The binder covered a helical surface of a bacterial DUF892 family protein, where charged and polar side chains surrounded a tyrosine and a few aliphatic residues.

Target sequence: VYMTDIENYHNWLRDAHAMEKQAESLLVATIRRLDNEPQLRTRLEQHLYETRRQLSALQDIIARNHISRSALKDAMSRVAALGQTIGIMLPG

Starting nanobody, numbered sequentially along the chain: EVQLVESGGGVVQPGGSLRLSCVASRIIFDLSQMAWYRQTPGNQRDWLATILGSGTTHYADSVKGRFTVSRDNAKNTVYLQMNSLRPEDTALYYCRDEIEDYWGQGTLVTVSS

The two are predicted to dock like this:
């Protein structure tokens, strides 16, 4: 039981990290294609910065193999922020 | 090809200051998001500071209040002013173009008495 819960938590963290990497790539591609949109560029650059900090934090959690309710809550919050970021960049 | 070249590293006593420079070649520098990282032997690179194209800056808690990142777009240069240096700041310091994902080769900072 505990082994299965720990394995599911680690898999979820890896999936969250992979989703954040996809968001990072989309942000970079979008920023590169922006033309004469300084306010939007500024917002996307801020999101890229945030995404990079979230990726670093997730990688640290994954590498340490530490499992705590605080670490899980932090990971879930970062995935929720990613969903908001992706929603901003996706049409309709 | 794009190159980032760090300089300004050296040996300094605790409490001292250093100013690092990172010169970028062959990029549109004023559109770049630039950052500083550092690495100690056997460890991964730690993020220190970021400066956005807008001029907005962000810092890791470990250096906030002691380090300042700035840029001079006319010289294609980003700076890291490091004050109140501690022995734990000893590391190889790298700059990175966060948009194009280029890294410099690093400049060594040693803080020892």
């Amino acid at each position: 039981v505990y082994m299965t819960d720990i394995e599911n938590y680690h898999n979820w963290l890896r999936d969250a990290h992979a989703m954040e990497k996809q968001a990072e790539s989309l942000l970079v591609a979008t920023i590169r294609r922006l033309d004469n949109e300084p306010q939007l560029r500024t917002r996307l650059e801020q999101h890229l910065y945030e995404t990079r900090r979230q990726l670093s934090a997730l990688q640290d959690i994954i590498a340490r193999n530490h499992i705590s309710r605080s670490a899980l809550k932090d990971a879930m919050s970062r995935v929720a922020a990613l969903g908001q970021t992706i929603g901003i960049m996706l049409p309709g | 090809e794009v190159q980032l070249v760090e300089s300004g590293g050296g040996v300094v006593q605790p409490g001292g200051s250093l100013r690092l420079s990172c010169v970028a070649s062959r990029i549109i520098f004023d559109l770049s998001q630039m950052a500083w990282y550092r690495q100690t032997p056997g460890n991964q690179r730690d993020w220190l500071a970021t400066i956005l194209g807008s001029g907005t800056t962000h810092y890791a808690d470990s250096v906030k209040g002691r380090f300042t990142v700035s840029r001079d777009n006319a010289k294609n240069t980003v700076y890291l002013q490091m004050n109140s240096l501690r022995p734990e700041d000893t590391a190889l310091y790298y700059c990175r173009d966060e948009i194009e994902d280029y890294w410099g080769q690093g400049t060594l900072v040693t803080v020892s008495s």

All structures and outcomes were computed, not measured, with changes in binding reflecting how a model judged each variant's interface. Each round mutated the best design so far, the incumbent, and was compared with it.

## Round 1

For binding to the target, Thr56 to Ile with His58 to Tyr was predicted to be detrimental. In CDR2, Ile56 rested against target Gln46, which Thr56 had only grazed. Tyr58 stayed against target Tyr49 but lacked the histidine's hydrogen bond to Gln46. Backbone hydrogen bonds from binder Leu31 and Gly53 also disappeared, and these losses may have outweighed the added packing. The starting design remained the incumbent.

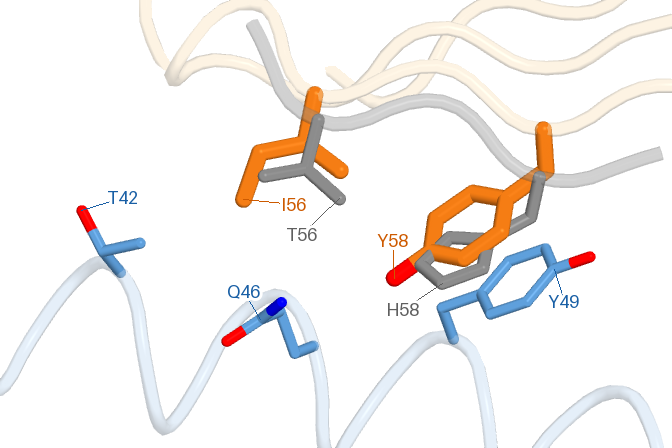
Thr56 to Ile and His58 to Tyr near target Thr42, Gln46 and Tyr49, with old side chains gray, new ones orange and target residues blue. The close-ups each come from a single predicted structure, whose polar contacts are dashed; the discussion ignores those that don't recur across predictions.

## Round 2

Modeling suggested that, upon mutating Arg96 to Asn and Glu100 to Phe, the binder lost much of its affinity. In CDR3, Arg96 had sat near the like charge of target Arg52, and Glu100 had formed a salt bridge with target Arg32. Any relief of repulsion could not be assessed, because the variant was not reliably placed. It was discarded.

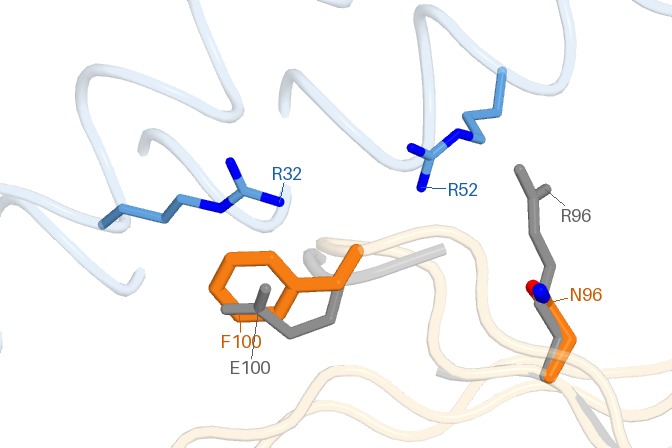
Arg96 to Asn and Glu100 to Phe, overlaid on the earlier pose, with target Arg32 and Arg52.

## Round 3

For Glu98 to Lys with Ile99 to Thr, the computed verdict was strongly unfavorable. Glu98 had held target Arg52 through a salt bridge, packing and a backbone hydrogen bond, while Ile99 had lain against target Ile31. Reversing the charge and shrinking the hydrophobic side chain could each have hurt. No dependable pose emerged, and the incumbent stood.

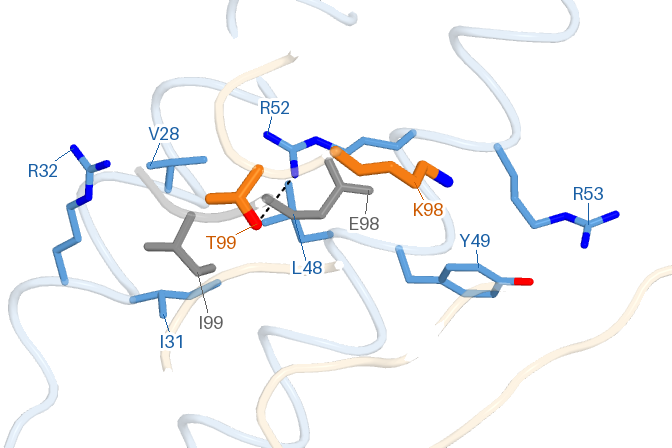
Glu98 to Lys and Ile99 to Thr near target Ile31, Arg32 and Arg52.

## Round 4

Gln33 to Lys with Glu100 to Thr was predicted to be highly detrimental. Gln33, in CDR1, had hydrogen-bonded to the backbone of target Glu45, and threonine lacked the charge that had paired Glu100 with target Arg32. The new contacts were uncertain, and neither mutation was kept.

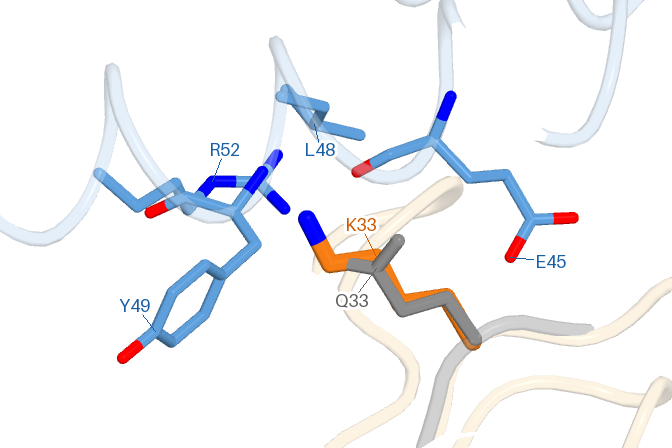
Gln33 to Lys, overlaid on the earlier pose, with target Glu45, Leu48, Tyr49 and Arg52.

## Round 5

Upon mutating Leu31 to Gly and Ile99 to Phe, the binder lost substantial modeled affinity. Glycine removed the side chain that had leaned on target Arg41, while phenylalanine may have been too bulky beside target Ile31. With no trustworthy pose to support either explanation, the pair was dropped.

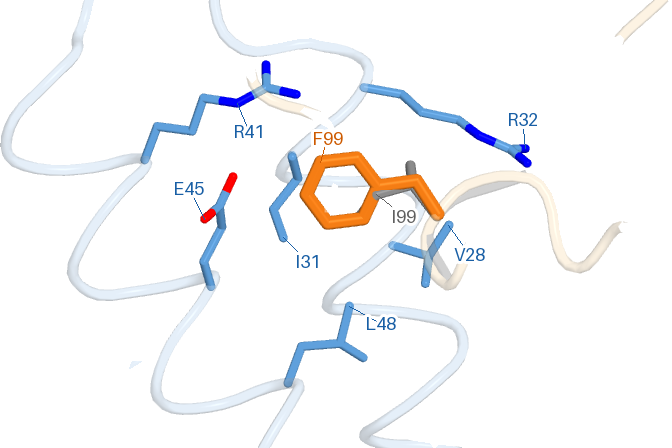
Ile99 to Phe near target Val28, Ile31, Arg32 and Leu48.

## Round 6

Looking at Leu31 to Ile with Glu100 to Leu, the predicted verdict was very unfavorable. The first mutation altered the branching of the side chain beside target Arg41, and the second removed the charge facing target Arg32. The binder's position became uncertain, and the incumbent was retained.

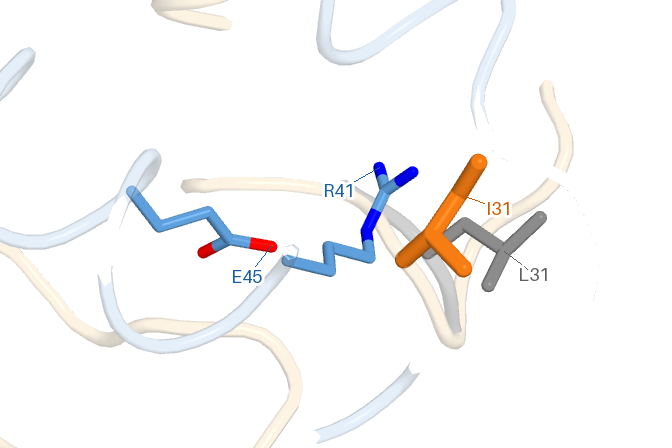
Leu31 to Ile, overlaid on the earlier pose, with target Arg41 and Glu45.

## Round 7

For target binding, Ile99 to Leu with Glu100 to Pro was computed to be severely detrimental. The Ile99 backbone had hydrogen-bonded to target Arg32, and a neighboring proline might have distorted that stretch of CDR3. The variant had no well-defined pose and was set aside.

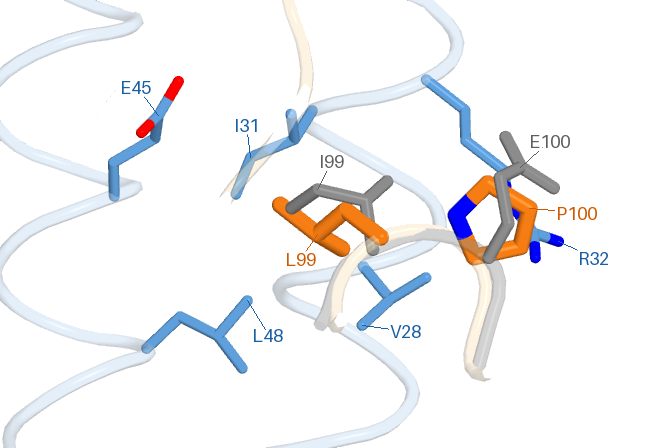
Ile99 to Leu and Glu100 to Pro, overlaid on the earlier pose, with target Val28, Ile31 and Arg32.

## Round 8

Modeling suggested that, with Thr50 to Ile and His58 to Tyr, affinity fell sharply. Both original residues had touched target Tyr49, so enlarging them together may have crowded its ring. The model could not place this variant with confidence, and the incumbent stayed.

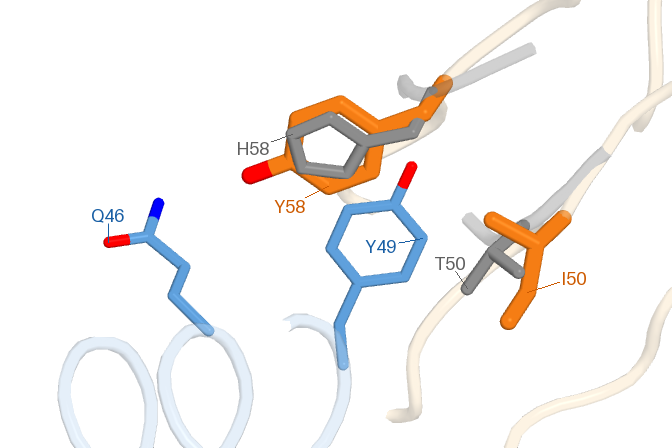
Thr50 to Ile and His58 to Tyr beside target Gln46 and Tyr49.

## Round 9

The computed verdict on Leu52 to Tyr with Ile99 to Thr was strongly unfavorable. These aliphatic residues had supplied packing in separate places, Leu52 against target Glu45 and Gln46, and Ile99 against target Ile31. Their more polar replacements gave no reliable contacts to interpret and were rejected.

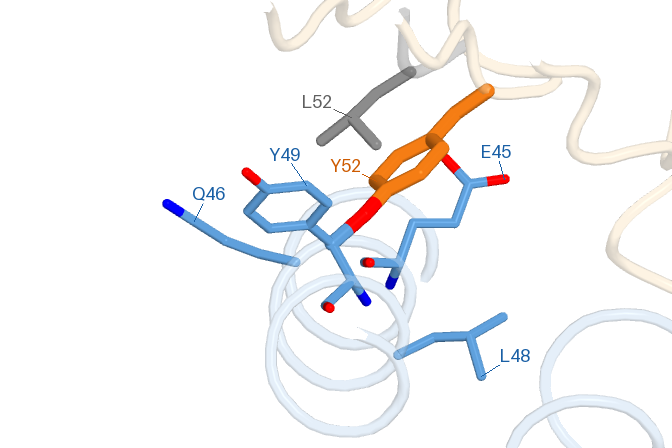
Leu52 to Tyr near target Glu45, Gln46 and Tyr49.

## Round 10

Arg96 to Lys with Glu98 to Tyr was expected to be highly detrimental to binding. Lysine preserved the positive charge near target Arg52, while tyrosine removed the acid that had probably offset it. The pose was unresolved, and the incumbent was unchanged.

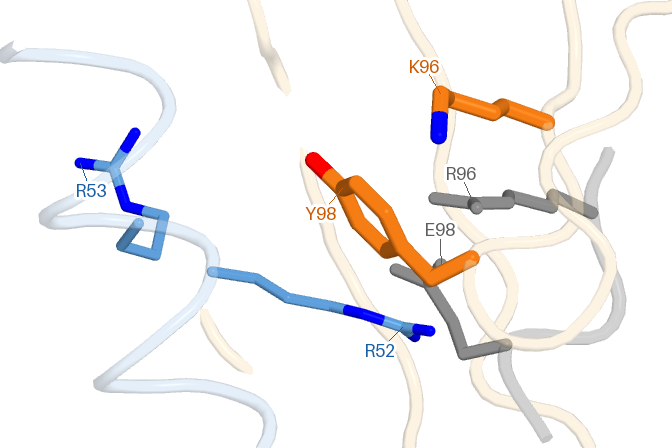
Arg96 to Lys and Glu98 to Tyr near target Arg52 and Arg53.

## Round 11

Upon mutating Thr50 to Ser and Leu52 to Ser, the binder lost much of its predicted affinity. The smaller serines offered less nonpolar surface where the originals had covered target Glu45, Gln46 and Tyr49. That was a plausible cause, although no firm pose supported it. Both mutations were dropped.

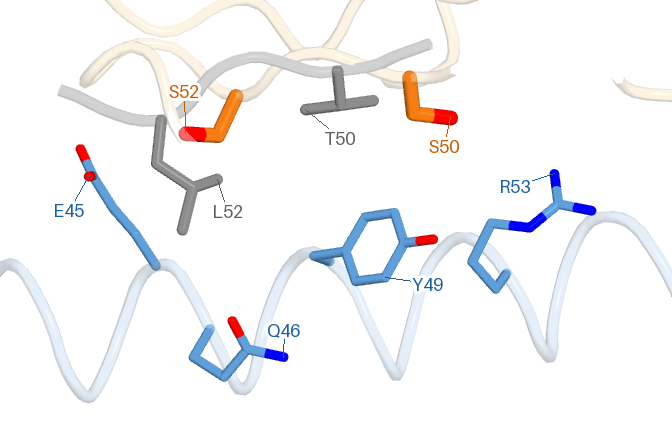
Thr50 to Ser and Leu52 to Ser near target Glu45, Gln46 and Tyr49.

## Round 12

For His58 to Tyr with Glu100 to Lys, the modeled verdict was very unfavorable. The pair removed the histidine bonded to target Gln46 and put a positive charge where the acid had met target Arg32, possibly causing repulsion. The binding mode was uncertain, and the incumbent stood.

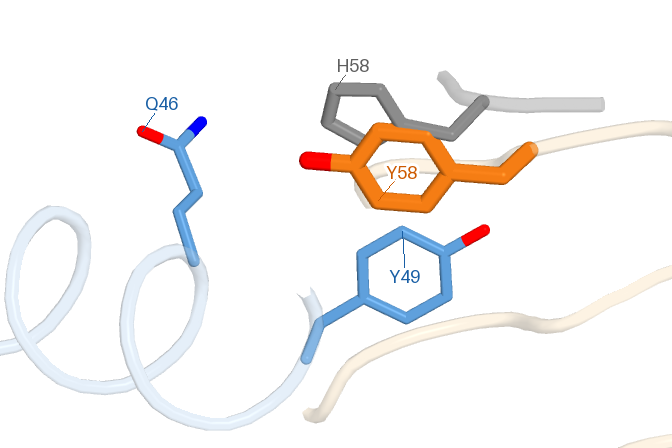
His58 to Tyr beside target Gln46 and Tyr49.

## Round 13

For binding to the target, Leu31 to Tyr with Gln33 to Gly was predicted to be roughly neutral. Tyr31 lost the backbone hydrogen bond to target Arg41 but lay against both Arg41 and Pro38. Gly33 only brushed target Glu45, so the glutamine's hydrogen bond appeared dispensable, perhaps offset by the tyrosine's wider reach. The starting design was kept.

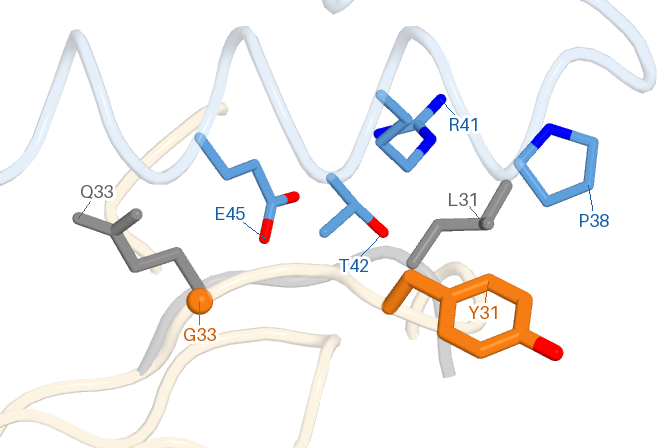
Leu31 to Tyr and Gln33 to Gly, with the old binder overlaid on the new pose, near target Pro38, Arg41 and Glu45.

## Round 14

Modeling suggested that, upon mutating Leu31 to Pro and Ile99 to Arg, the binder lost affinity. Proline constrained a backbone that had bonded to target Arg41, and arginine brought charge to a hydrophobic contact beside target Arg32. The pose was too doubtful to apportion the loss, and neither mutation advanced.

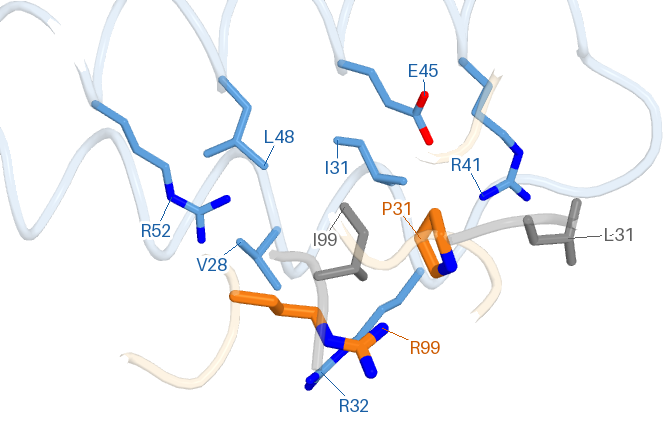
Leu31 to Pro and Ile99 to Arg near target Ile31, Arg32 and Arg41.

## Round 15

Looking at Gln33 to Leu with His58 to Leu, the predicted verdict was strongly unfavorable. Leucine side chains could not reproduce the hydrogen bonds to target Glu45 and Gln46. Since round 13 had tolerated losing the former, the latter may have mattered more, though no dependable pose was obtained. The incumbent remained.

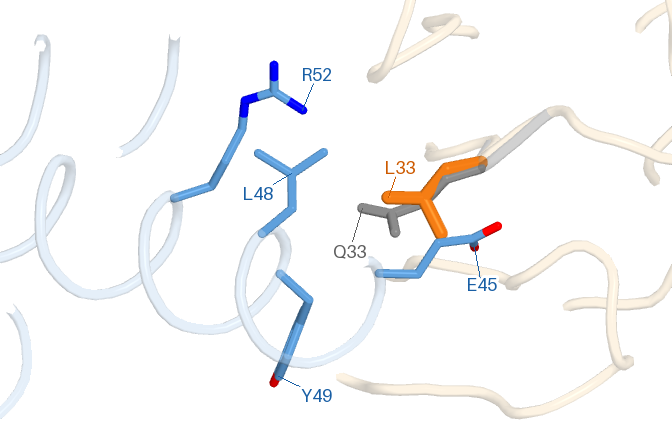
Gln33 to Leu, overlaid on the earlier pose, with target Glu45, Leu48 and Tyr49.

## Round 16

Phe29 to Ser with Gln33 to Met was predicted to be highly beneficial for binding. Met33 traded the glutamine's hydrogen bond for packing against target Glu45, Leu48 and Tyr49, a pocket that plausibly suited a flexible, unbranched hydrophobic chain. Binder Ser32 gained a hydrogen bond to Glu45, while binder Leu31 left target Arg41. Neither Phe29 nor Ser29 consistently touched the target, but an indirect effect through CDR1 shape could not be excluded. This variant became the incumbent.

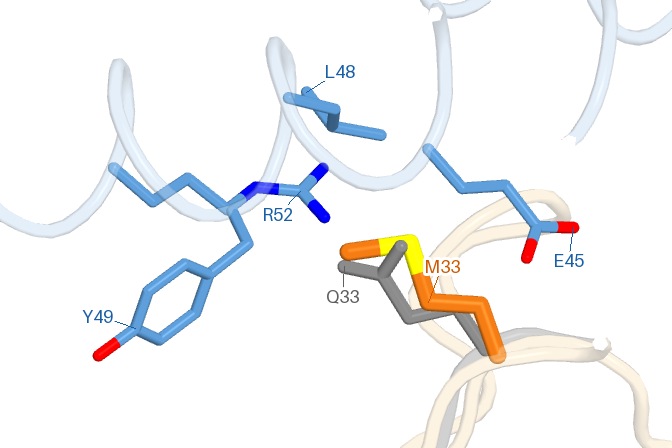
Gln33 to Met among target Glu45, Leu48, Tyr49 and Arg52.

## Round 17

Modeling suggested that, upon mutating Gly53 to Thr and Glu100 to Tyr, the binder gained affinity. Thr53 kept the backbone hydrogen bond to target Glu45, added one through its hydroxyl and nestled against target Arg41. Tyr100 replaced the salt bridge to target Arg32 with packing, showing that the acid was dispensable in this background. Binder Ser54 now met target Thr42, and the Ile99 backbone bonded to Arg32, while Ser32 lost its bond to Glu45. The two mutations were not tested separately, and both were carried forward.

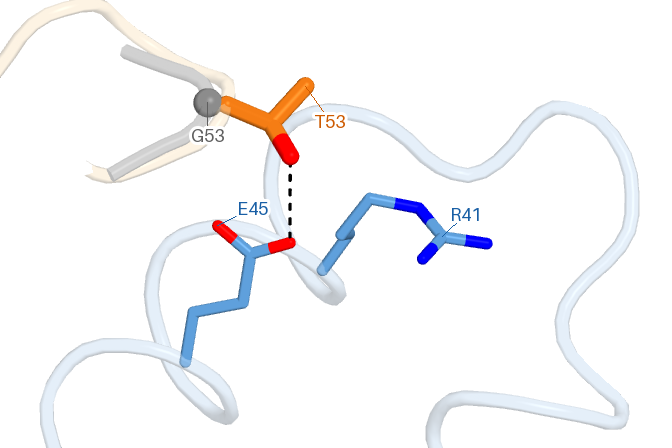
Gly53 to Thr beside target Arg41 and Glu45.

## What the predictions favored

The best design combined Phe29 to Ser, Gln33 to Met, Gly53 to Thr and Glu100 to Tyr. Its predicted binding was far better than at the start, and its interface was modeled with moderate confidence.

Final sequence: EVQLVESGGGVVQPGGSLRLSCVASRIISDLSMMAWYRQTPGNQRDWLATILTSGTTHYADSVKGRFTVSRDNAKNTVYLQMNSLRPEDTALYYCRDEIYDYWGQGTLVTVSS

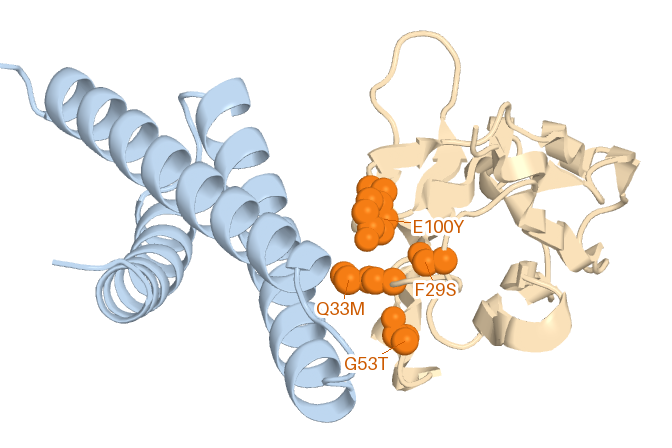
The final complex, with the target pale blue, the binder pale orange and side chains differing from the start as orange spheres.

The predictions favored close packing around target Tyr49, supplied by a flexible hydrophobic residue at binder position 33, framework Trp47, compact Thr50 and His58, which also hydrogen-bonded to target Gln46. Aliphatic Leu52 covered target Glu45 and Gln46, and a small hydroxyl side chain at 53 bonded to Glu45. In CDR3, they favored an acid at 98 for target Arg52 and isoleucine at 99 for target Ile31. Position 100 met target Arg32 with either glutamate or, alongside Thr53, tyrosine, although variants with other replacements there fared poorly.

Every variant that altered binder Thr50, Leu52, His58, Arg96, Glu98 or Ile99 was predicted to bind worse. Because mutations always came in pairs, these results counseled against disturbing those positions, or adding positive charge opposite the target's arginines, without proving any single residue essential.